A loop phenylalanine, flanked by isoleucine, marked the site addressed on D-beta-D-heptose 1-phosphate adenylyltransferase from the TACK group. The surrounding loops and helices mixed hydrophobic side chains with charged, mostly basic ones. Variants of a four-helix, 67-residue minibinder were ranked against this surface, each made from and compared with the best design so far, termed the reference. Every structure was predicted, and every judgement of binding was drawn from those predictions without measurement.

Target sequence: MVRRSRIILTTGVFDILHPGHIYLLRYAGRLKGKNGRLIVIIARDETVKRRKKRPPIFSEKERLILVRSLKFVDEAHLGYKPFSFRRVIKRFRPDAVVFGYDQDKIRSEFMEEAKREGWQVRVVKAPKMSSAKLNSSSKVLARIARLLSDKKLKLS

Starting binder sequence: SFDEFEEALARHIRLYRAIRRGDNSPEALRELAQSAEYALEEFPDLMIAFWESDGGGSDDAYDAFLN

A model of the two together, with the target as the first chain:
Amino acid sequence: MVRRSRIILTTGVFDILHPGHIYLLRYAGRLKGKNGRLIVIIARDETVKRRKKRPPIFSEKERLILVRSLKFVDEAHLGYKPFSFRRVIKRFRPDAVVFGYDQDKIRSEFMEEAKREGWQVRVVKAPKMSSAKLNSSSKVLARIARLLSDKKLKLS
Amino acid sequence: SFDEFEEALARHIRLYRAIRRGDNSPEALRELAQSAEYALEEFPDLMIAFWESDGGGSDDAYDAFLN
């Protein structure tokens, strides 16, 4: 019996793993299906510095370890110097590339290059993380707002 | 429960602060990542509310909160 594997690729800085990052990676992981793979490409420190005009909080090696530690991530790799979609696509040959809801610019750049190069790859935009169920508990929202406002977490 | 969520978030923050002080071994980084994943897996609605309450979350806003 021949089993089809689906390769899903996503890219990002993933500087400090926050809920938005975890949500994106879980969403992308669900697209791989059974026996598929999620491959994450970590932006290099040089790439981040050029775009943000400052270094990331975590180094690329630290960010690699953080992402590799997540259950839904099968592989994580540093991006190329200089940055190259072409080399990534050639190496990993993904079936789809997933971009976060806040990555419209890089998604558009990828789509233009994929069209120009004739790549056969689906481009997916992940939805913004939101909770439909939380709107029913004003008490919970008020307590979270107080924790954020006072920065009072029981740290021992 | 909310108390369990607060404990999970507090653990994540303690790990983050230790790493920023220099205790950044591969094991510490792994624990940091797993603590964030655990909190989202176990308390998804609370983690989403937390993230949305922090202004839709940027790396800078999140770092400021954790410090």
């Amino acid at each position: 019996m021949v089993r089809r594997s689906r390769i899903i690729l996503t890219t990002g800085v993933f500087d400090i793993l926050h809920p938005g990052h975890i949500y994106l990676l879980r969403y992308a992981g669900r697209l791989k299906g059974k026996n598929g793979r999620l491959i994450v490409i970590i932006a290099r420190d040089e790439t981040v510095k050029r775009r943000k005009k400052r270094p990331p909080i975590f180094s690329e090696k630290e960010r690699l370890i953080l992402v590799r530690s997540l259950k839904f991530v099968d592989e994580a790799h540093l991006g190329y110097k200089p940055f190259s979609f072409r080399r990534v696509i050639k190496r990993f040959r993904p079936d789809a590339v997933v971009f976060g809801y806040d990555q419209d610019k890089i998604r558009s750049e990828f789509m233009e290059e994929a069209k120009r190069e004739g790549w056969q790859v689906r481009v997916v935009k992940a939805p913004k993380m939101s909770s439909a169920k939380l709107n029913s508990s004003s008490k919970v929202l008020a307590r979270i707002a107080r924790l954020l406002s006072d920065k009072k977490l029981k740290l021992s | 429960s909310f108390d369990e969520f607060e404990e999970a978030l507090a653990r994540h923050i303690r790990l983050y602060r230790a790493i920023r002080r220099g205790d950044n071994s591969p094991e510490a980084l792994r624990e940091l990542a797993q603590s964030a994943e655990y909190a989202l897996e176990e308390f998804p609605d609370l983690m989403i509310a937390f993230w949305e309450s922090d202004g839709g979350g940027s790396d800078d806003a999140y770092d400021a909160f954790l410090n």

The first step changed glutamate 6 to alanine and phenylalanine 50 to leucine, and the modelled interface improved. In binder helix 1, Ala6 still touched target Leu147 but gave up the salt bridge to target Arg143, as did neighbouring Asp3. In helix 3, Leu50 only grazed target Ile144, whereas phenylalanine had rested against Ile144 and Leu148. These losses did not explain the gain, and neither mutation could be credited alone. Both were carried forward.

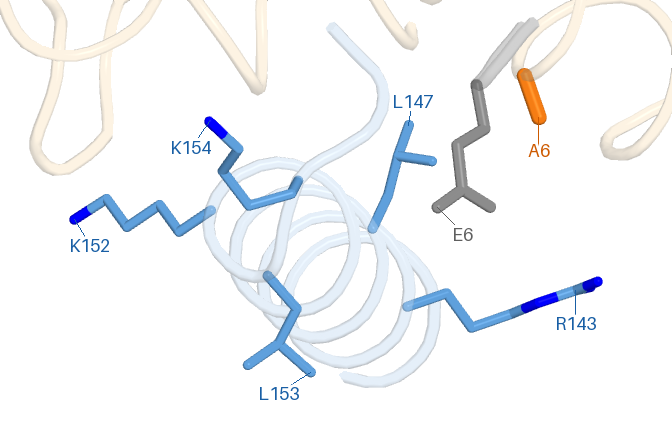
Glutamate 6 to alanine near target Arg143 and Leu147, with the old side chain gray, the new one orange and target residues blue. These views use one predicted model apiece and draw its polar contacts as dashes; the discussion ignores those that don't recur across predictions.

Mutating leucine 40 to methionine, in helix 2, was computed to be favorable. Met40 retained the contacts with target Ile22 and Tyr23 and extended to target Pro19, which binder Met47 now also met. The longer, flexible side chain probably fitted this hydrophobic patch more closely. This variant became the reference.

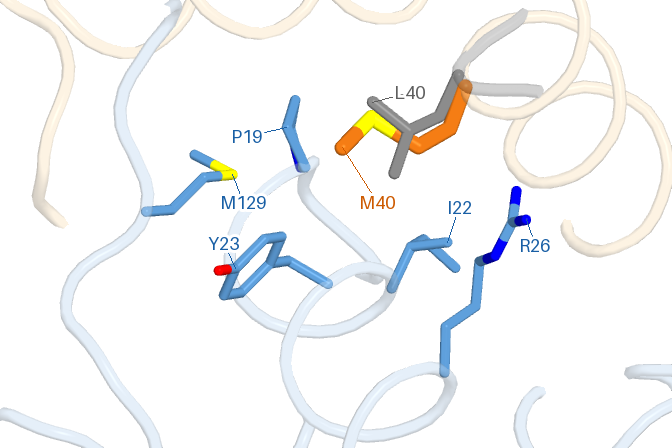
Leucine 40 to methionine beside target Pro19, Ile22 and Tyr23.

With phenylalanine 65 to glutamate, in helix 4, the design was much less likely to bind, by the model. The ring had lain against target Leu148, while glutamate found no stable partner. The binder shifted, and its Asp60 lost a salt bridge to target Arg54. A charge was presumably a poor substitute for a nonpolar anchor.

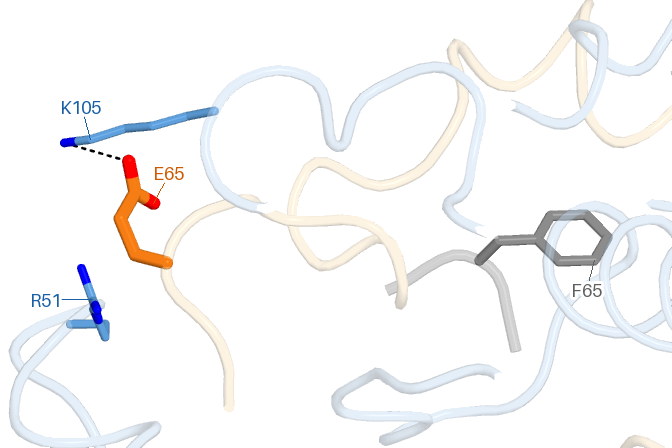
Phenylalanine 65 to glutamate with target Arg51 and Lys105, the old binder superposed on the new pose.

The next step paired glutamate 37 to leucine with tyrosine 62 to phenylalanine, and the modelled interface deteriorated. In helix 2, Leu37 kept target Leu70 and reached Ile22 and Phe72, but could not preserve the hydrogen bond to the backbone of target Lys71. In helix 4, Phe62 held target Ile16 and His18 but lost Pro19. Removing either polar group might have been responsible.

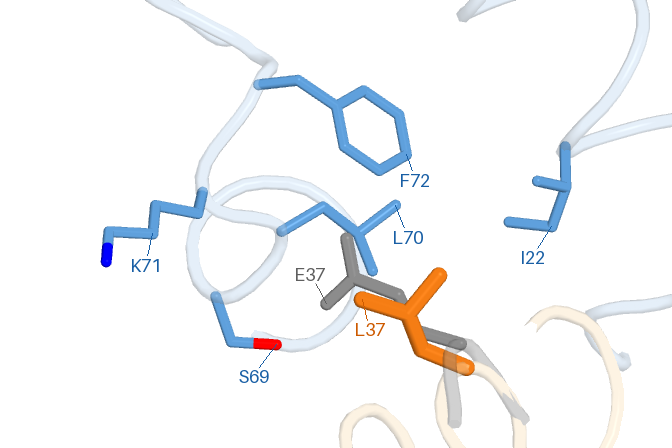
Glutamate 37 to leucine among target Ile22, Leu70, Lys71 and Phe72.

Tyrosine 62 to aspartate was computed to be strongly unfavorable. Tyrosine had covered target Ile16, His18 and Pro19, whereas aspartate merely brushed target Lys52 and Lys105. The binder moved, again losing its salt bridge to target Arg54. A short carboxylate apparently could not replace the broad aromatic face.

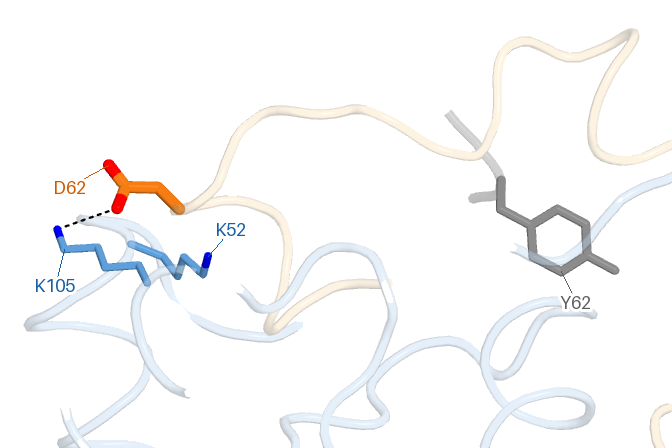
Tyrosine 62 to aspartate near target Lys52 and Lys105, the old binder superposed on the new pose.

Changing isoleucine 13 to phenylalanine, in helix 1, made binding less likely, by the model. The contact with target Leu155 disappeared without a lasting replacement, and binder Leu50 moved from target Ile144 to Leu148. The rigid ring may have fitted less well than the compact, branched chain.

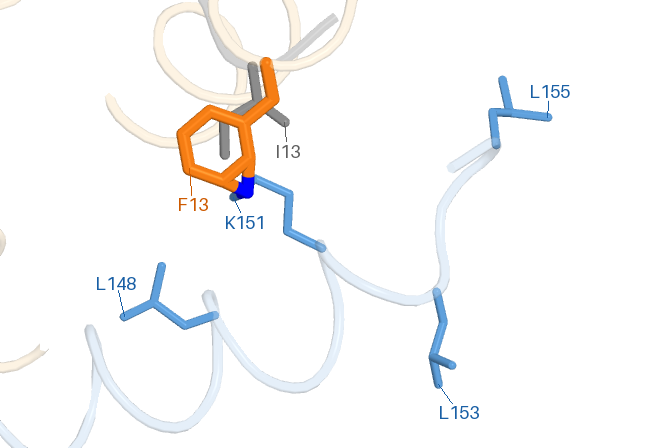
Isoleucine 13 to phenylalanine with target Leu148, Leu153 and Leu155.

When isoleucine 19 to alanine accompanied tyrosine 62 to aspartate, the modelled interface deteriorated sharply. Ala19, in helix 1, still touched target Phe58, the loop phenylalanine. Asp62 again abandoned the tyrosine's contacts, only skimming target Lys52 as the binder shifted. Since the aspartate alone had caused a large decline, little could be inferred about the alanine.

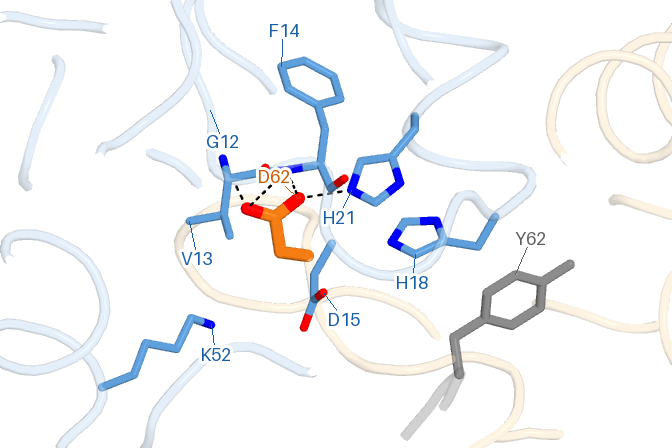
Tyrosine 62 to aspartate with target Asp15, His18 and Lys52, the old binder superposed on the new pose.

Together, tyrosine 16 to tryptophan, arginine 20 to tyrosine and glutamate 37 to valine were computed to be highly unfavorable. Binder Tyr16 and Arg20, in helix 1, had shared target Phe58, and binder Glu37 had hydrogen-bonded to the target backbone. The variant could not be placed reliably, so its contacts were unknown and no single mutation could be blamed.

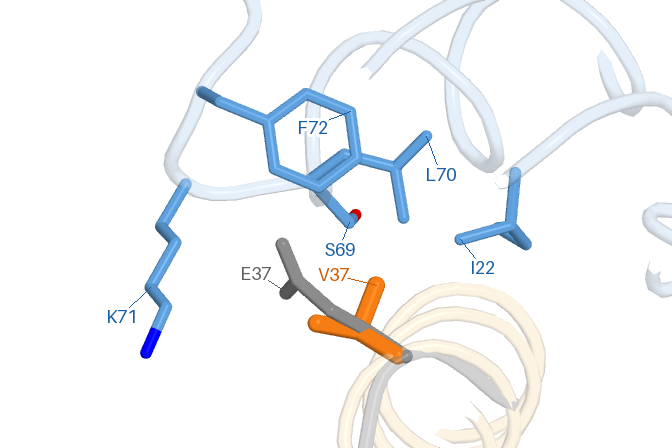
Glutamate 37 to valine near target Leu70 and Lys71, the variant superposed on the earlier pose.

Tryptophan 51 to phenylalanine with serine 53 to alanine, both in helix 3, left predicted binding essentially unchanged. The smaller ring still met target His18, Pro19 and Met129, while Ala53 touched target Leu141 more lightly than serine had. A single aromatic ring therefore seemed sufficient at position 51, although the reference was retained.

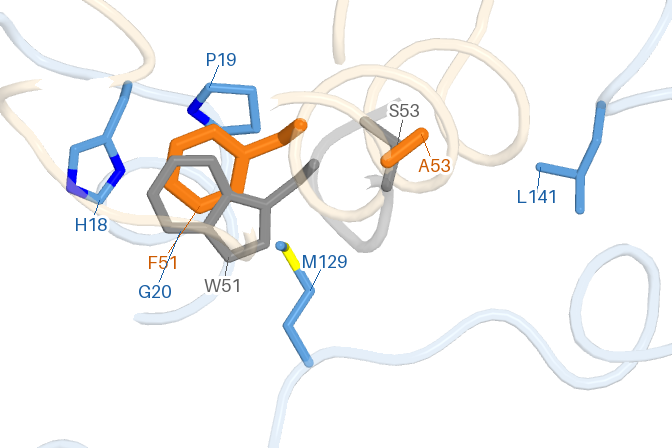
Tryptophan 51 to phenylalanine and serine 53 to alanine with target His18, Pro19, Met129 and Leu141.

The model rated the binder far less likely to bind after methionine 40 to arginine. Methionine had sat against target Pro19, Ile22 and Tyr23, but with arginine no dependable arrangement emerged. As leucine and methionine were both accommodated, the likely difficulty was placing a large, charged group on a hydrophobic patch close to target Arg26.

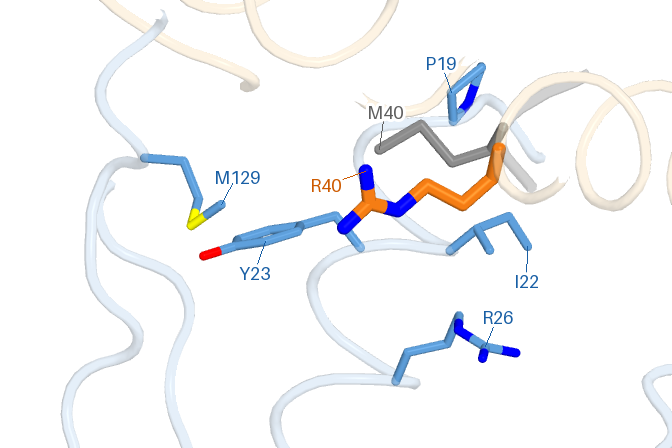
Methionine 40 to arginine with target Pro19, Ile22, Tyr23 and Arg26.

Combining leucine 50 to phenylalanine with aspartate 59 to tyrosine was computed to be unfavorable. The restored Phe50 contacted target Leu148 instead of Ile144. In helix 4, Tyr59 leaned on target Asp15 and His21, removing a close approach between acids but also a salt bridge to target Lys52. Relief of that repulsion may have been outweighed by the lost bridge or the bulk at position 50.

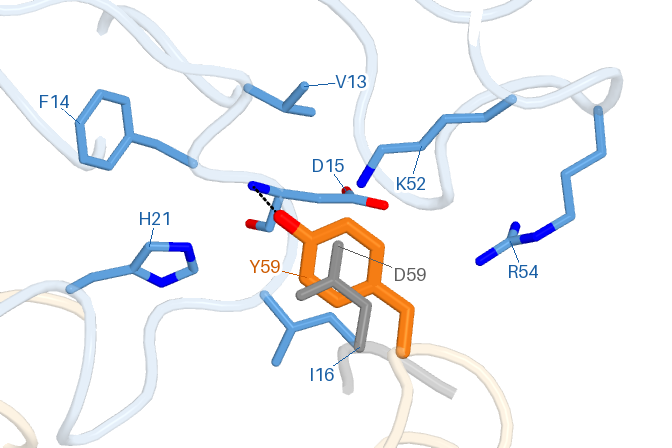
Aspartate 59 to tyrosine beside target Asp15, His21 and Lys52.

Arginine 14 to histidine and arginine 20 to leucine, both in helix 1, caused the modelled interface to deteriorate markedly. Position 14 lost only a marginal contact with target Leu155. Arg20 had stretched across target Ile57 and Phe58, whereas leucine scarcely reached Ile57. This suggested that length mattered at position 20, though the mutations were not separated.

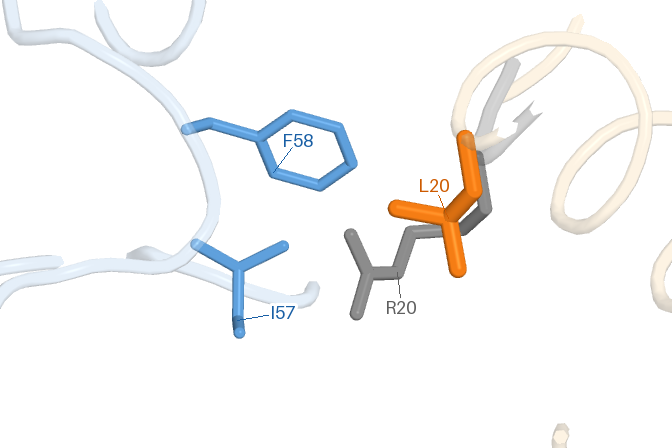
Arginine 20 to leucine beside target Ile57 and Phe58.

A step comprising alanine 33 to leucine and leucine 46 to phenylalanine made binding much less likely, by the model. Ala33, in helix 2, had sat against target Leu66, and Leu46, in helix 3, had lightly touched target Leu134, Val140 and Ile144. The variant's placement was uncertain. Either enlargement could have crowded the interface or disturbed the helical bundle.

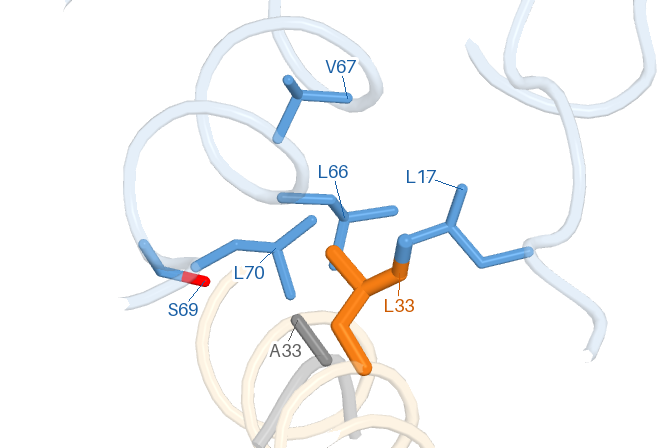
Alanine 33 to leucine among target Leu17, Leu66 and Leu70.

Aspartate 63 to methionine, in helix 4, was computed to be roughly neutral and was not kept. Methionine maintained the contact with target Ile57 and added Ile16, while binder Met40 lost target Tyr23. This position appeared to tolerate both acidic and nonpolar side chains.

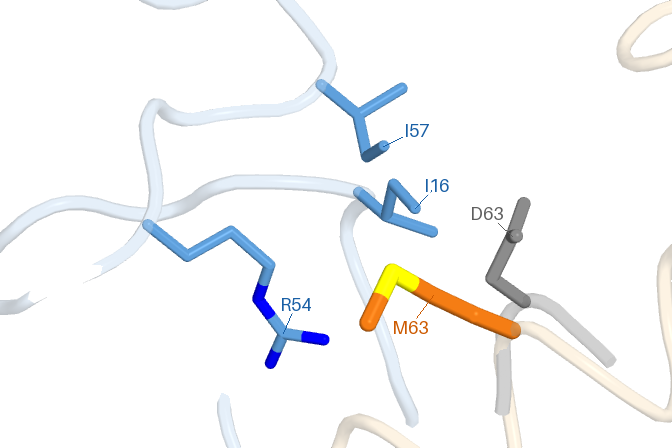
Aspartate 63 to methionine near target Ile16, Arg54 and Ile57.

After serine 35 to aspartate, glutamate 41 to aspartate and tryptophan 51 to glutamate, the modelled interface deteriorated severely, and no trustworthy complex was obtained. In helix 2, Ser35 had lacked a consistent target partner and Glu41 had paired with target Lys71. Replacing the ring against target His18, Pro19 and Met129 with a charge was a plausible cause, but was not tested alone.

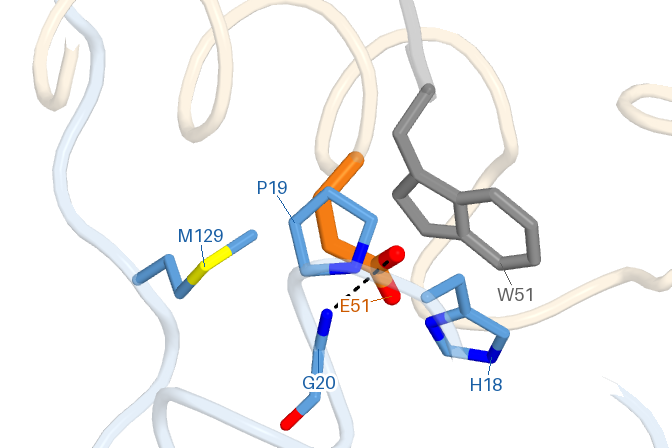
Tryptophan 51 to glutamate with target His18, Pro19 and Met129.

Phenylalanine 2 to asparagine, leucine 9 to tyrosine and tyrosine 62 to phenylalanine were jointly computed to be unfavorable. In helix 1, Asn2 exchanged target Arg143, Ile144 and Leu147 for Val140, while Tyr9 pressed more fully on target Ile144. Phe62 again lost target Pro19. That recurrence hinted at a role for the tyrosine hydroxyl, although other mutations were present both times.

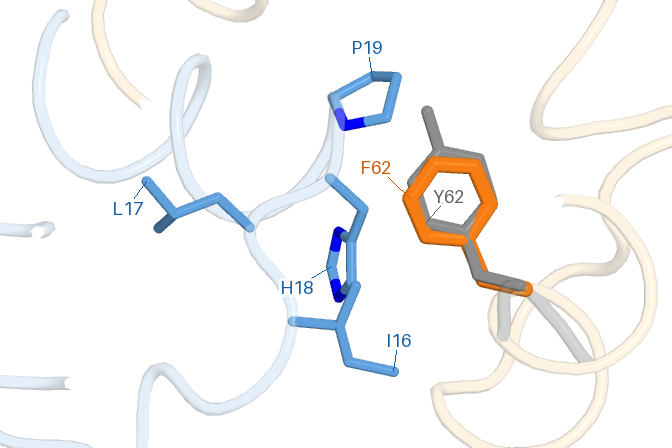
Tyrosine 62 to phenylalanine beside target Ile16, His18 and Pro19, the old binder superposed on the new pose.

With arginine 14 to valine, the design was about as likely to bind as before, by the model, and the reference stood. Valine firmed up the glancing contact with target Leu155, while binder Asp45 lost target Leu134. Arginine thus seemed dispensable here, which pointed further toward position 20 in the earlier double arginine replacement.

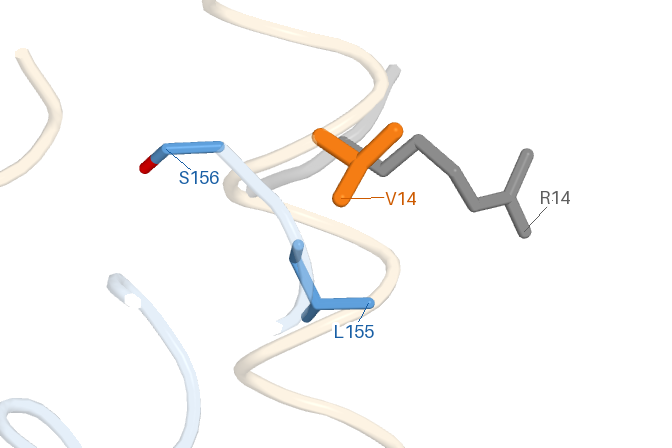
Arginine 14 to valine near target Leu155 and Ser156.

On introducing isoleucine 19 to valine, glutamate 41 to aspartate and aspartate 54 to isoleucine, the modelled interface improved. Val19 stayed against target Phe58, and Ile54, in a binder loop, made no persistent target contact, like the aspartate before it. The salt bridge at position 41 moved from target Lys71 to Arg26, which binder Glu37 also engaged, and binder Gln34 gained a hydrogen bond to the backbone of target Ser69. This polar network may have supplied the gain, but no mutation was isolated. All three were kept.

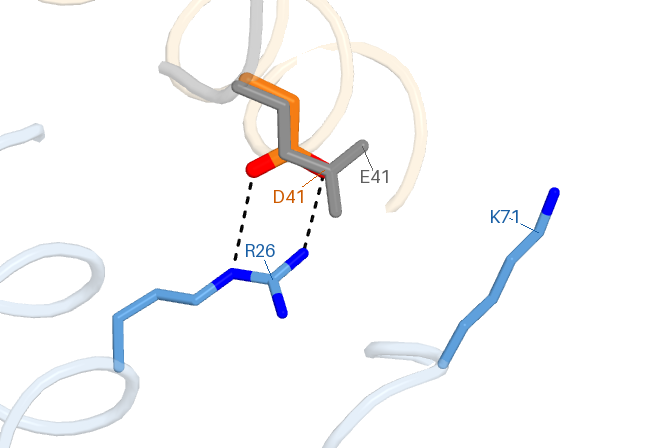
Glutamate 41 to aspartate with target Arg26 and Lys71.

That variant was the best overall, with a confidently predicted interface, and was far more likely to bind than the starting design, by the model. It carried the new residues Ala6, Val19, Met40, Asp41, Leu50 and Ile54.

Final binder sequence: SFDEFAEALARHIRLYRAVRRGDNSPEALRELAQSAEYAMDEFPDLMIALWESIGGGSDDAYDAFLN

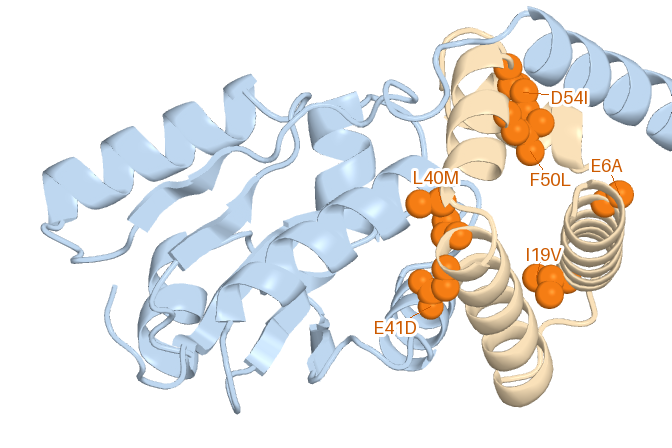
The final complex, with the target pale blue, the binder pale orange and side chains differing from the start as orange spheres.

Overall, the predictions favored a binder that covered the surface around target Pro19 with a flexible hydrophobic residue at position 40, an aromatic ring at 51 and tyrosine at 62. Elsewhere they favored keeping binder Phe65 against target Leu148 and binder Ile13 against target Leu155. Less directly, combined mutations supported a long arginine at binder position 20 over target Ile57 and Phe58, a small residue at 33 facing target Leu66, and acids at 37 and 41 near target Arg26. Binder positions 14 and 63 accepted nonpolar replacements without predicted benefit. The changes to avoid were a bulky ring at position 13 and, most clearly, charged side chains in place of the hydrophobic anchors at 40, 62, 65 and probably 51.